Scientist: The target is a DUF1566 domain-containing protein from Burkholderiales.
Target sequence: MSHADQAATAAPAASPSLKTIPATIGAPFEGGIYAGIARGQNGQPDEHLILLPGDEKLNWDAAVAFAAAAGGRLPTRREQSLLFANLKEEFKEAWYWSGEQHEVDTDYAWYQYFYDGSQDTLRKSVAGRARAVRSIAI
Starting nanobody, numbered sequentially along the chain: EVQLVESGGGLVQAGGSLGLSCSASGLVSSLLFIGWYRQAPGKQREFVARILYDGRTLYADTVKGRFTISRDNAKNTVYLQMNSLKPEDTAVYYCSSLSLDQTTYWGQGTLVTVSS

Predicted complex (target, then binder):
């Protein structure tokens, strides 16, 4: 009796740890709260988005540093829209810094108002709220 | 310590126009924006338009091209000009503002009814 050839598949080199993705948005995941899949841009892959603990009122530069110290970053505008749709209850009804600077005037950065999900820019020297995110490759 | 007072609501025929005003008093210089929200019976309050302290404007998609927000800084008054009104624009319209310290202020609301 002969067996069909067994194809050996090499494990991906240095791949990230295998993780069990929560079935539910809002579930605990990787030290935070699972926010769902953030769509990749410019040919980048989609990623799992995780909302990290901590909520501080800081100017933009300090908010960037806070998010980095938390092991993450400030969310992009698209990620803030996802957070509004999926995890609005985890935010105060206040405005929160994004990680994106104004395209022309770098004294300004983007924020989202979590009462209604609208986005606009404000001078980076103004204190706003900040929460960090982290992404994990799919 | 900011008070917002709306005026200008009323009954208007579909296709018509109506102007709303929001008079702001108190520590107005601390406001990030002044704007408008609306709430139809049985629905959640929704964003309509706002004007930021530096004059930039933002509109909900459902009102773009029909509504215009403007400001008279000397009077501390924000206006909402509503054109091409539809029955689905029927709502209580609230003036609202957000201060830089994250305090939200609301007016009492003014009813706009658009009859078909």
């Amino acid at each position: 009796m002969s067996h069909a050839d067994q194809a050996a598949t090499a494990a991906p080199a240095a791949s990230p740890s295998l993780k069990t993705i929560p079935a539910t948005i809002g579930a605990p995941f990787e030290g935070g709260i699972y926010a769902g899949i953030a769509r990749g841009q410019n040919g980048q892959p989609d990623e799992h988005l995780i909302l990290l603990p901590g909520d501080e009122k800081l100017n933009w530069d300090a908010a960037v540093a806070f998010a980095a110290a938390a092991g993450g970053r400030l969310p992009t505008r698209r990620e803030q829209s996802l957070l509004f749709a999926n995890l609005k209850e985890e935010f105060k009804e206040a405005w929160y810094w994004s990680g994106e600077q104004h395209e022309v005037d770098t004294d300004y950065a983007w924020y989202q108002y979590f009462y209604d999900g609208s986005q606009d820019t404000l001078r980076k020297s103004v204190a706003g709220r900040a929460r960090a995110v982290r992404s994990i490759a799919i | 310590e900011v008070q917002l007072v709306e005026s200008g609501g009323g009954l208007v025929q579909a296709g018509g126009s109506l102007g709303l005003s929001c008079s702001a008093s108190g520590l107005v210089s601390s406001l990030l924006f002044i704007g408008w929200y609306r709430q139809a019976p049985g629905k959640q309050r929704e964003f309509v338009a706002r004007i930021l302290y530096d004059g930039r404007t933002l509109y909900a998609d459902t009102v773009k091209g029909r509504f215009t927000i403007s400001r008279d800084n000397a009077k501390n008054t924000v206006y909402l000009q509503m054109n091409s009104l539809k029955p689905e624009d029927t709502a209580v319209y609230y003036c609202s503002s957000l201060s830089l310290d994250q305090t939200t202020y609301w007016g009492q609301g003014t009813l706009v009814t658009v009859s078909s």

Colleague: Structures and binding effects alike are computed here, from predicted complexes judged at their interfaces; nothing is measured.

Scientist: The first candidate is R50Y, in CDR2. In the parent, binder R50 forms a salt bridge with target D116 and an H-bond to target S118. Categorise R50Y: affinity-enhancing, affinity-reducing, or affinity-neutral.

Colleague: Predicted affinity-reducing, by a wide margin, so the parent stays. The model no longer settles on a dependable way of binding, so Y50 has no contacts worth reading. A likely reason is that tyrosine carries no positive charge to pair with D116.

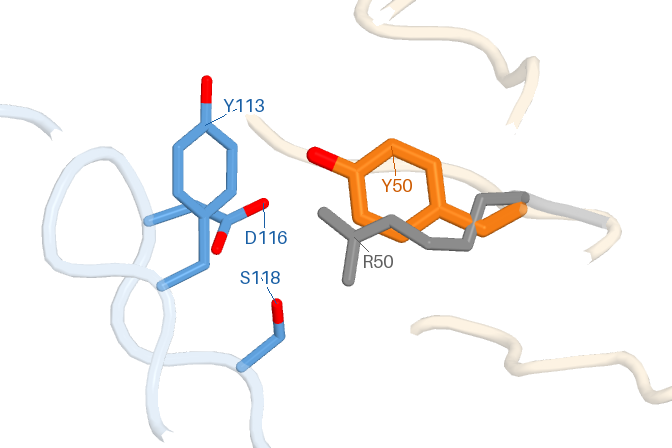
R50Y at the interface, with the old side chain in gray, the new one in orange and target residues Y113, D116 and S118 in blue, the variant laid onto the earlier design's pose. These views use one predicted model apiece and draw its polar contacts as dashes; only those that persist from model to model count as bonds in the text.

Scientist: The same arginine, with the same two partners, is replaced by something small: R50S. How does binding shift, if at all?

Colleague: It is predicted to shift downward, again by a lot, and the parent is kept. No trustworthy placement emerges for S50. Serine is polar but short and uncharged, so it probably cannot stand in for the arginine's salt bridge.

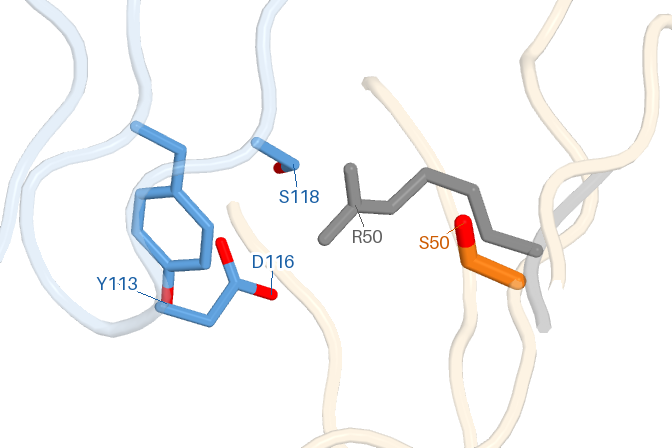
R50S, drawn with target residues Y113, D116 and S118.

Scientist: Next is L32P, in CDR1. Binder L32 packs against target W95 and L122. Does the candidate bind less or more avidly than the parent?

Colleague: Far less avidly, by prediction, and the parent is unchanged. P32 ends up without a reliable position on the target. Proline is smaller than leucine and restricts the backbone, so both the greasy contact and the loop's shape may suffer.

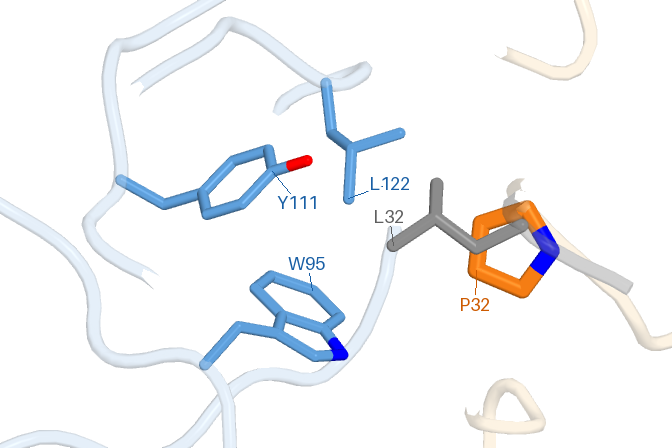
L32P, drawn with target residues W95, Y111 and L122.

Scientist: This candidate has two replacements, Y53S in CDR2 and L98Y in CDR3. Binder Y53 packs on target L122, and binder L98 on target W95 and Y113. Categorise the pair.

Colleague: Affinity-reducing in the prediction, plainly though not drastically; the parent stays. Neither new residue is placed with confidence. S53 gives up an aromatic ring beside L122, and Y98 puts a bulkier, more polar side chain where leucine sat. Either could be responsible, and this candidate can't separate them.

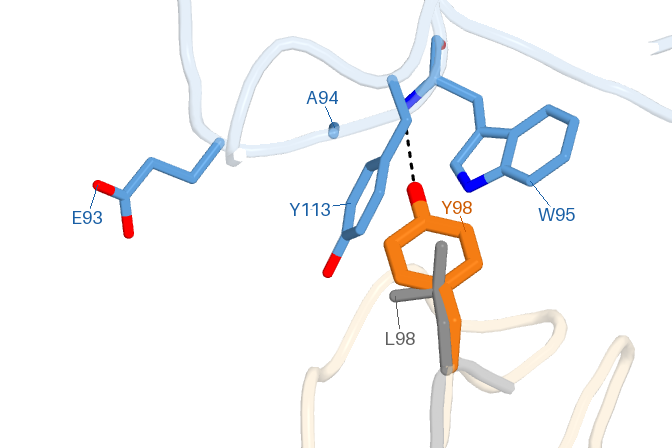
L98Y, drawn with target residues E93, A94, W95 and Y113.

Scientist: Now T104R, also in CDR3. Binder T104 does little in the parent, just grazing target Y113. Which way does binding shift?

Colleague: Upward, the model predicts, and by a clear step, so T104R is carried forward. R104 forms a salt bridge with target E93, H-bonds to that residue's backbone, and packs on E93 and Y115. The gain plausibly comes from placing a positive charge beside an acid. There are costs elsewhere: R50 swaps its salt bridge with D116 for an H-bond to Y111, L98 no longer packs on W95, and Q102 loses one of its H-bonds to W95.

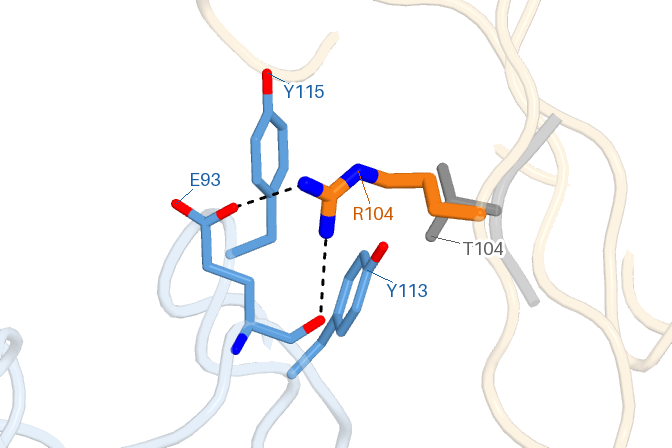
T104R, drawn with target residues E93, Y113 and Y115.

Scientist: On that new parent, D101Y. Binder D101 in CDR3 touches the target through its backbone, which H-bonds to target K57. Is the candidate more or less avid?

Colleague: Much less avid, according to the prediction, and the parent stands. Y101 has no settled place in the model. Since the listed contact came from the backbone, losing the aspartate side chain doesn't directly explain the drop. A bulky ring may disturb the loop, but the contacts don't show that.

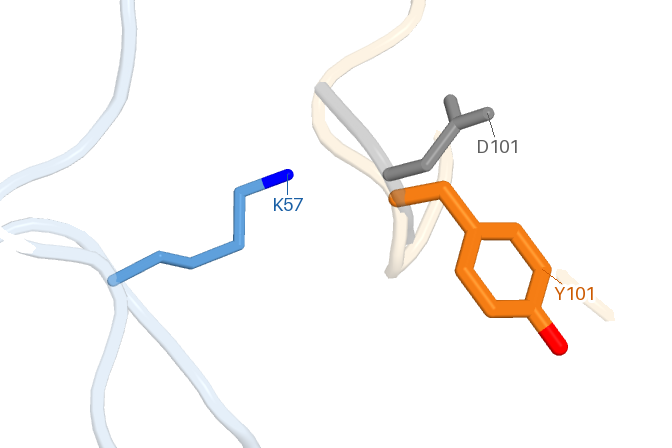
D101Y, drawn with target residue K57.

Scientist: One position earlier in CDR3 is L100F. Binder L100 only skims target K57, V126 and A127. Categorise it.

Colleague: Affinity-enhancing, with a large predicted gain, so L100F joins the parent. F100 now packs properly on target V126. The larger aromatic side chain probably covers more of that nonpolar surface than leucine did.

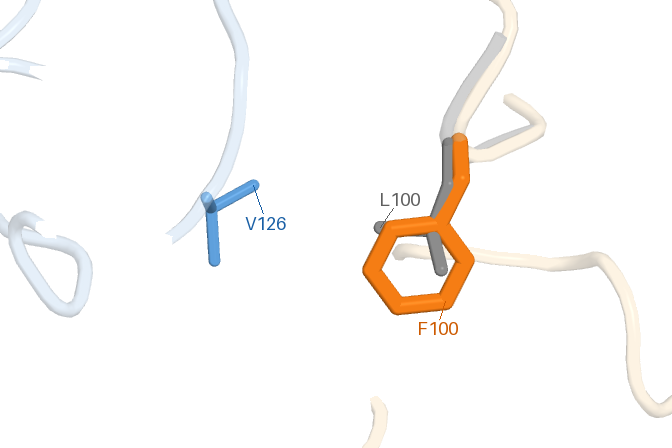
L100F, drawn with target residue V126.

Scientist: Two CDR2 replacements come together here, L52F and D54S. Binder L52 lightly touches target D120, T121 and L122, while binder D54 just reaches target Y108. How does binding shift?

Colleague: Sharply downward in the prediction, so neither is kept. Yet both gain contacts: F52 packs on target D120, and S54 H-bonds to it. Elsewhere, F47 stops packing on D116, R50 loses its H-bond to Y111, and R56 trades the backbone of T121 for that of Q119. The new contacts may cost more than they bring, but the two replacements can't be told apart.

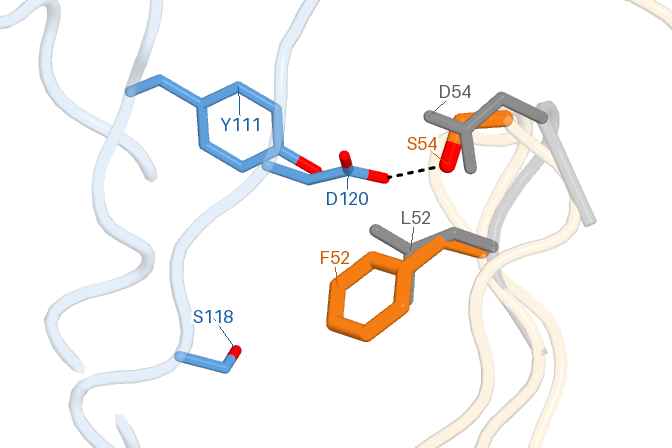
L52F and D54S, drawn with target residues Y111, S118 and D120, the old binder laid onto the new pose.

Scientist: Back to CDR3 for L98S. Binder L98 now packs on target Y113 alone. Does serine there bind more or less avidly?

Colleague: Far less avidly, by prediction; the parent keeps its leucine. S98 merely brushes Y113. Serine is small and polar, so it likely leaves the aromatic ring poorly covered. D101 regains its backbone H-bond to K57 and R104 packs on E93, but neither makes up for the loss.

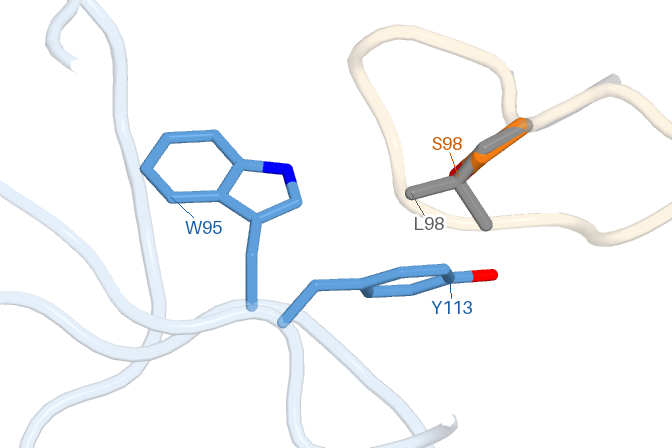
L98S, drawn with target residues W95 and Y113.

Scientist: Another pair, F33W in CDR1 and F100Y in CDR3. Binder F33 packs on target Y113, and binder F100 on target V126. Categorise the candidate.

Colleague: Predicted affinity-enhancing, a clear gain, and both replacements go forward. W33 packs on target W95 and Y111 as well as Y113, perhaps because its larger ring system reaches more of this aromatic patch. Y100 still packs on V126, and its backbone, not its new hydroxyl, H-bonds to K57. How the gain divides between the two is unknown.

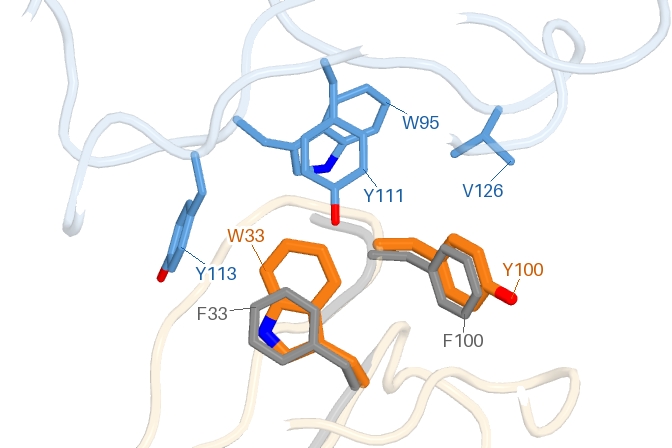
F33W and F100Y, drawn with target residues W95, Y111, Y113 and V126.

Scientist: L52F returns, this time with Y53R. In the current parent, binder L52 packs on target L122, and binder Y53 lightly touches target L122, R123 and V126. Which way does binding shift?

Colleague: Downward, and strongly, the model predicts. The parent is unchanged. F52 packs on D120 instead of L122, and R53 finds no lasting partner. W33 also loses W95 and Y111, and R50 loses Y111. An arginine near target R123 may be unwelcome, since like charges repel, but L52F could equally be to blame.

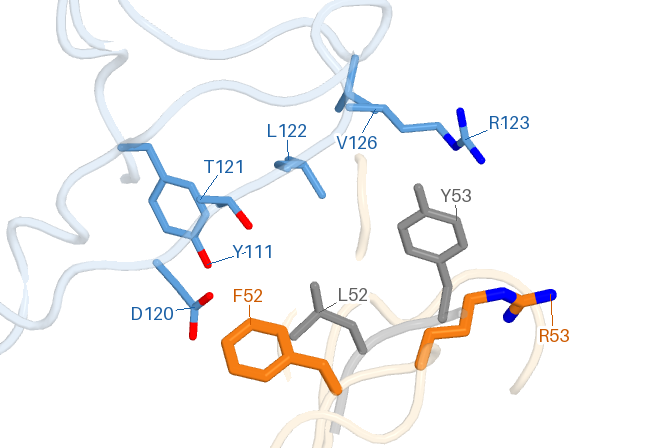
L52F and Y53R, drawn with target residues Y111, D120, T121, L122, R123 and V126.

Scientist: What about reversing the charge at position 50, with R50D? Binder R50 now H-bonds to target Y111 and S118. Is the result more or less avid?

Colleague: Much less avid, by prediction, so R50 remains. The model gives D50 no convincing position. Aspartate is shorter and negatively charged, and target D116 lies in this region, so repulsion is a reasonable guess on top of the lost H-bonds.

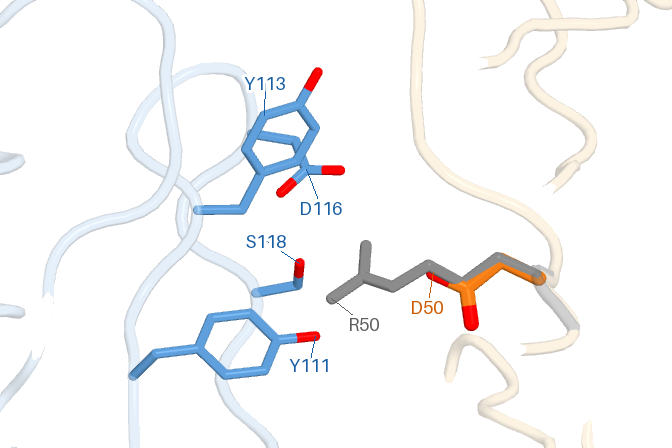
R50D, drawn with target residues Y111, Y113, D116 and S118, the variant laid onto the earlier design's pose.

Scientist: Next, Q102Y in CDR3. Binder Q102 packs on target A94 and W95, and its side chain H-bonds to the backbone of W95. Categorise the replacement.

Colleague: Affinity-reducing, with a large predicted loss; the glutamine stays. No contact of Y102 can be read with confidence. Tyrosine is bulkier and lacks glutamine's amide, so it probably can't both fit and bond in the same way.

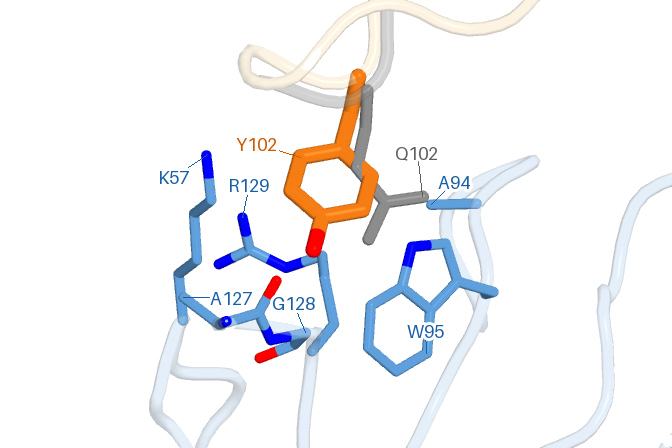
Q102Y, drawn with target residues K57, A94, W95, A127, G128 and R129, the variant laid onto the earlier design's pose.

Scientist: Then Y53L together with R104E. Binder Y53 still makes only light contact with L122, R123 and V126. Binder R104 has its salt bridge and backbone H-bond with target E93, an H-bond to Y113, and packing on Y115. How does binding shift?

Colleague: It should shift downward by a wide margin, and the parent holds. Neither new side chain is confidently placed. E104 would set one acid against another at E93, a likely source of trouble, though Y53L may contribute too.

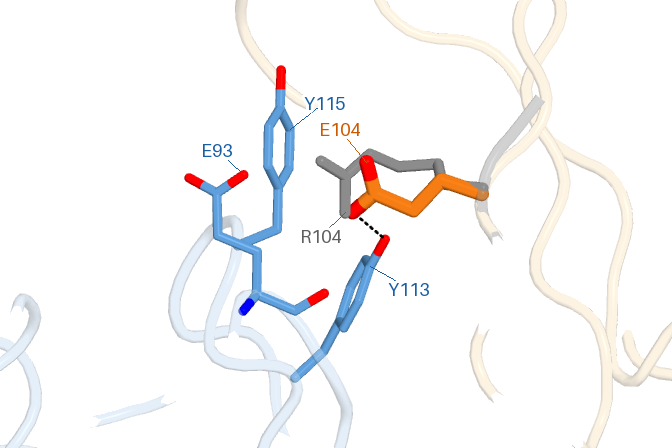
R104E, drawn with target residues E93, Y113 and Y115.

Scientist: L98K puts a charge where binder L98 packs on target Y113. More avid than the parent, or less?

Colleague: Less, and by a large predicted margin, so leucine stays. K98 has no firm placement. Lysine is long, but its charged end is a poor substitute for a greasy side chain against an aromatic ring, which probably matters here.

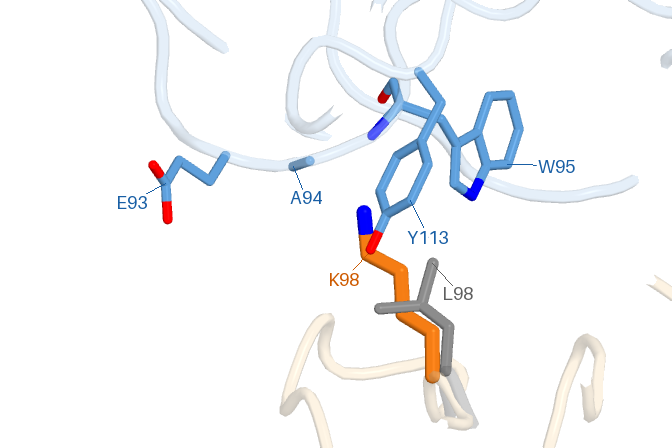
L98K, drawn with target residues E93, A94, W95 and Y113, the variant laid onto the earlier design's pose.

Scientist: And R104Y, alone this time? Binder R104 still has the contacts with E93, Y113 and Y115 described before. Categorise it.

Colleague: Affinity-reducing, again with a large predicted drop, and R104 is retained. Y104 isn't held in any dependable arrangement. Tyrosine could offer aromatic contact but no positive charge, so the lost salt bridge with E93 is the likeliest reason.

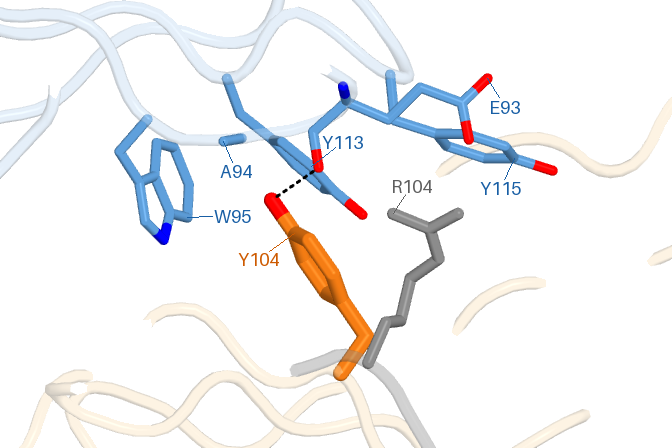
R104Y, drawn with target residues E93, A94, W95, Y113 and Y115.

Scientist: Which design comes out on top?

Colleague: The parent formed by F33W and F100Y, which also carries T104R. It is predicted to bind far better than the starting nanobody, though whether it really binds is unknown.
Best design: EVQLVESGGGLVQAGGSLGLSCSASGLVSSLLWIGWYRQAPGKQREFVARILYDGRTLYADTVKGRFTISRDNAKNTVYLQMNSLKPEDTAVYYCSSLSYDQTRYWGQGTLVTVSS

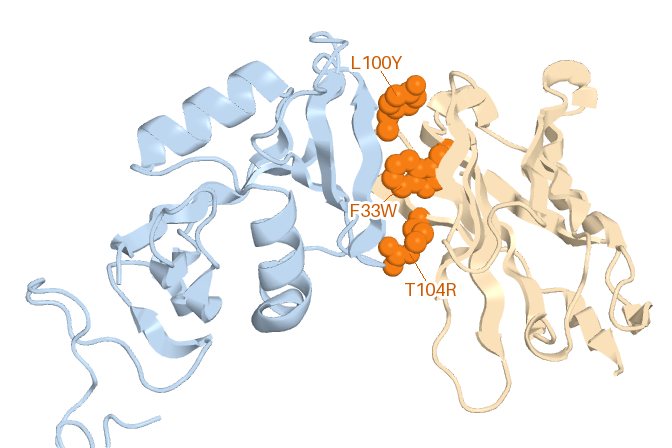
The whole complex, with the target in pale blue, the binder in pale orange, and the side chains that differ from the start as orange spheres.

Scientist: So what does this target want from a binder?

Colleague: The predictions favor positive charge at two binder positions. R104 answers target E93, and neither glutamate nor tyrosine replaces it, although the glutamate came with Y53L. R50 serves the stretch around Y111, D116 and S118, where tyrosine, serine and aspartate all fail.

Between those sites, they favor nonpolar and aromatic side chains. L98 suits Y113: serine and lysine each cost a lot, and tyrosine did poorly alongside Y53S. L32 covers W95 and L122, and proline there is harmful. Position 100 wants an aromatic ring against V126. Tryptophan at 33 reaches W95, Y111 and Y113, but its benefit was only seen together with F100Y.

Q102 should stay, for its fit against A94 and W95 and its H-bond to the W95 backbone. D101 is best left alone too, though the contacts don't say why. In CDR2, L52F appeared in two losing pairs, so it is suspect rather than settled, and no replacement at Y53 has helped, though each was tried with a partner.

Above all, avoid acids facing E93 or D116, and avoid polar or charged groups against Y113 at position 98. A new contact is not a gain in itself: L52F with D54S added several and was still predicted to bind far worse.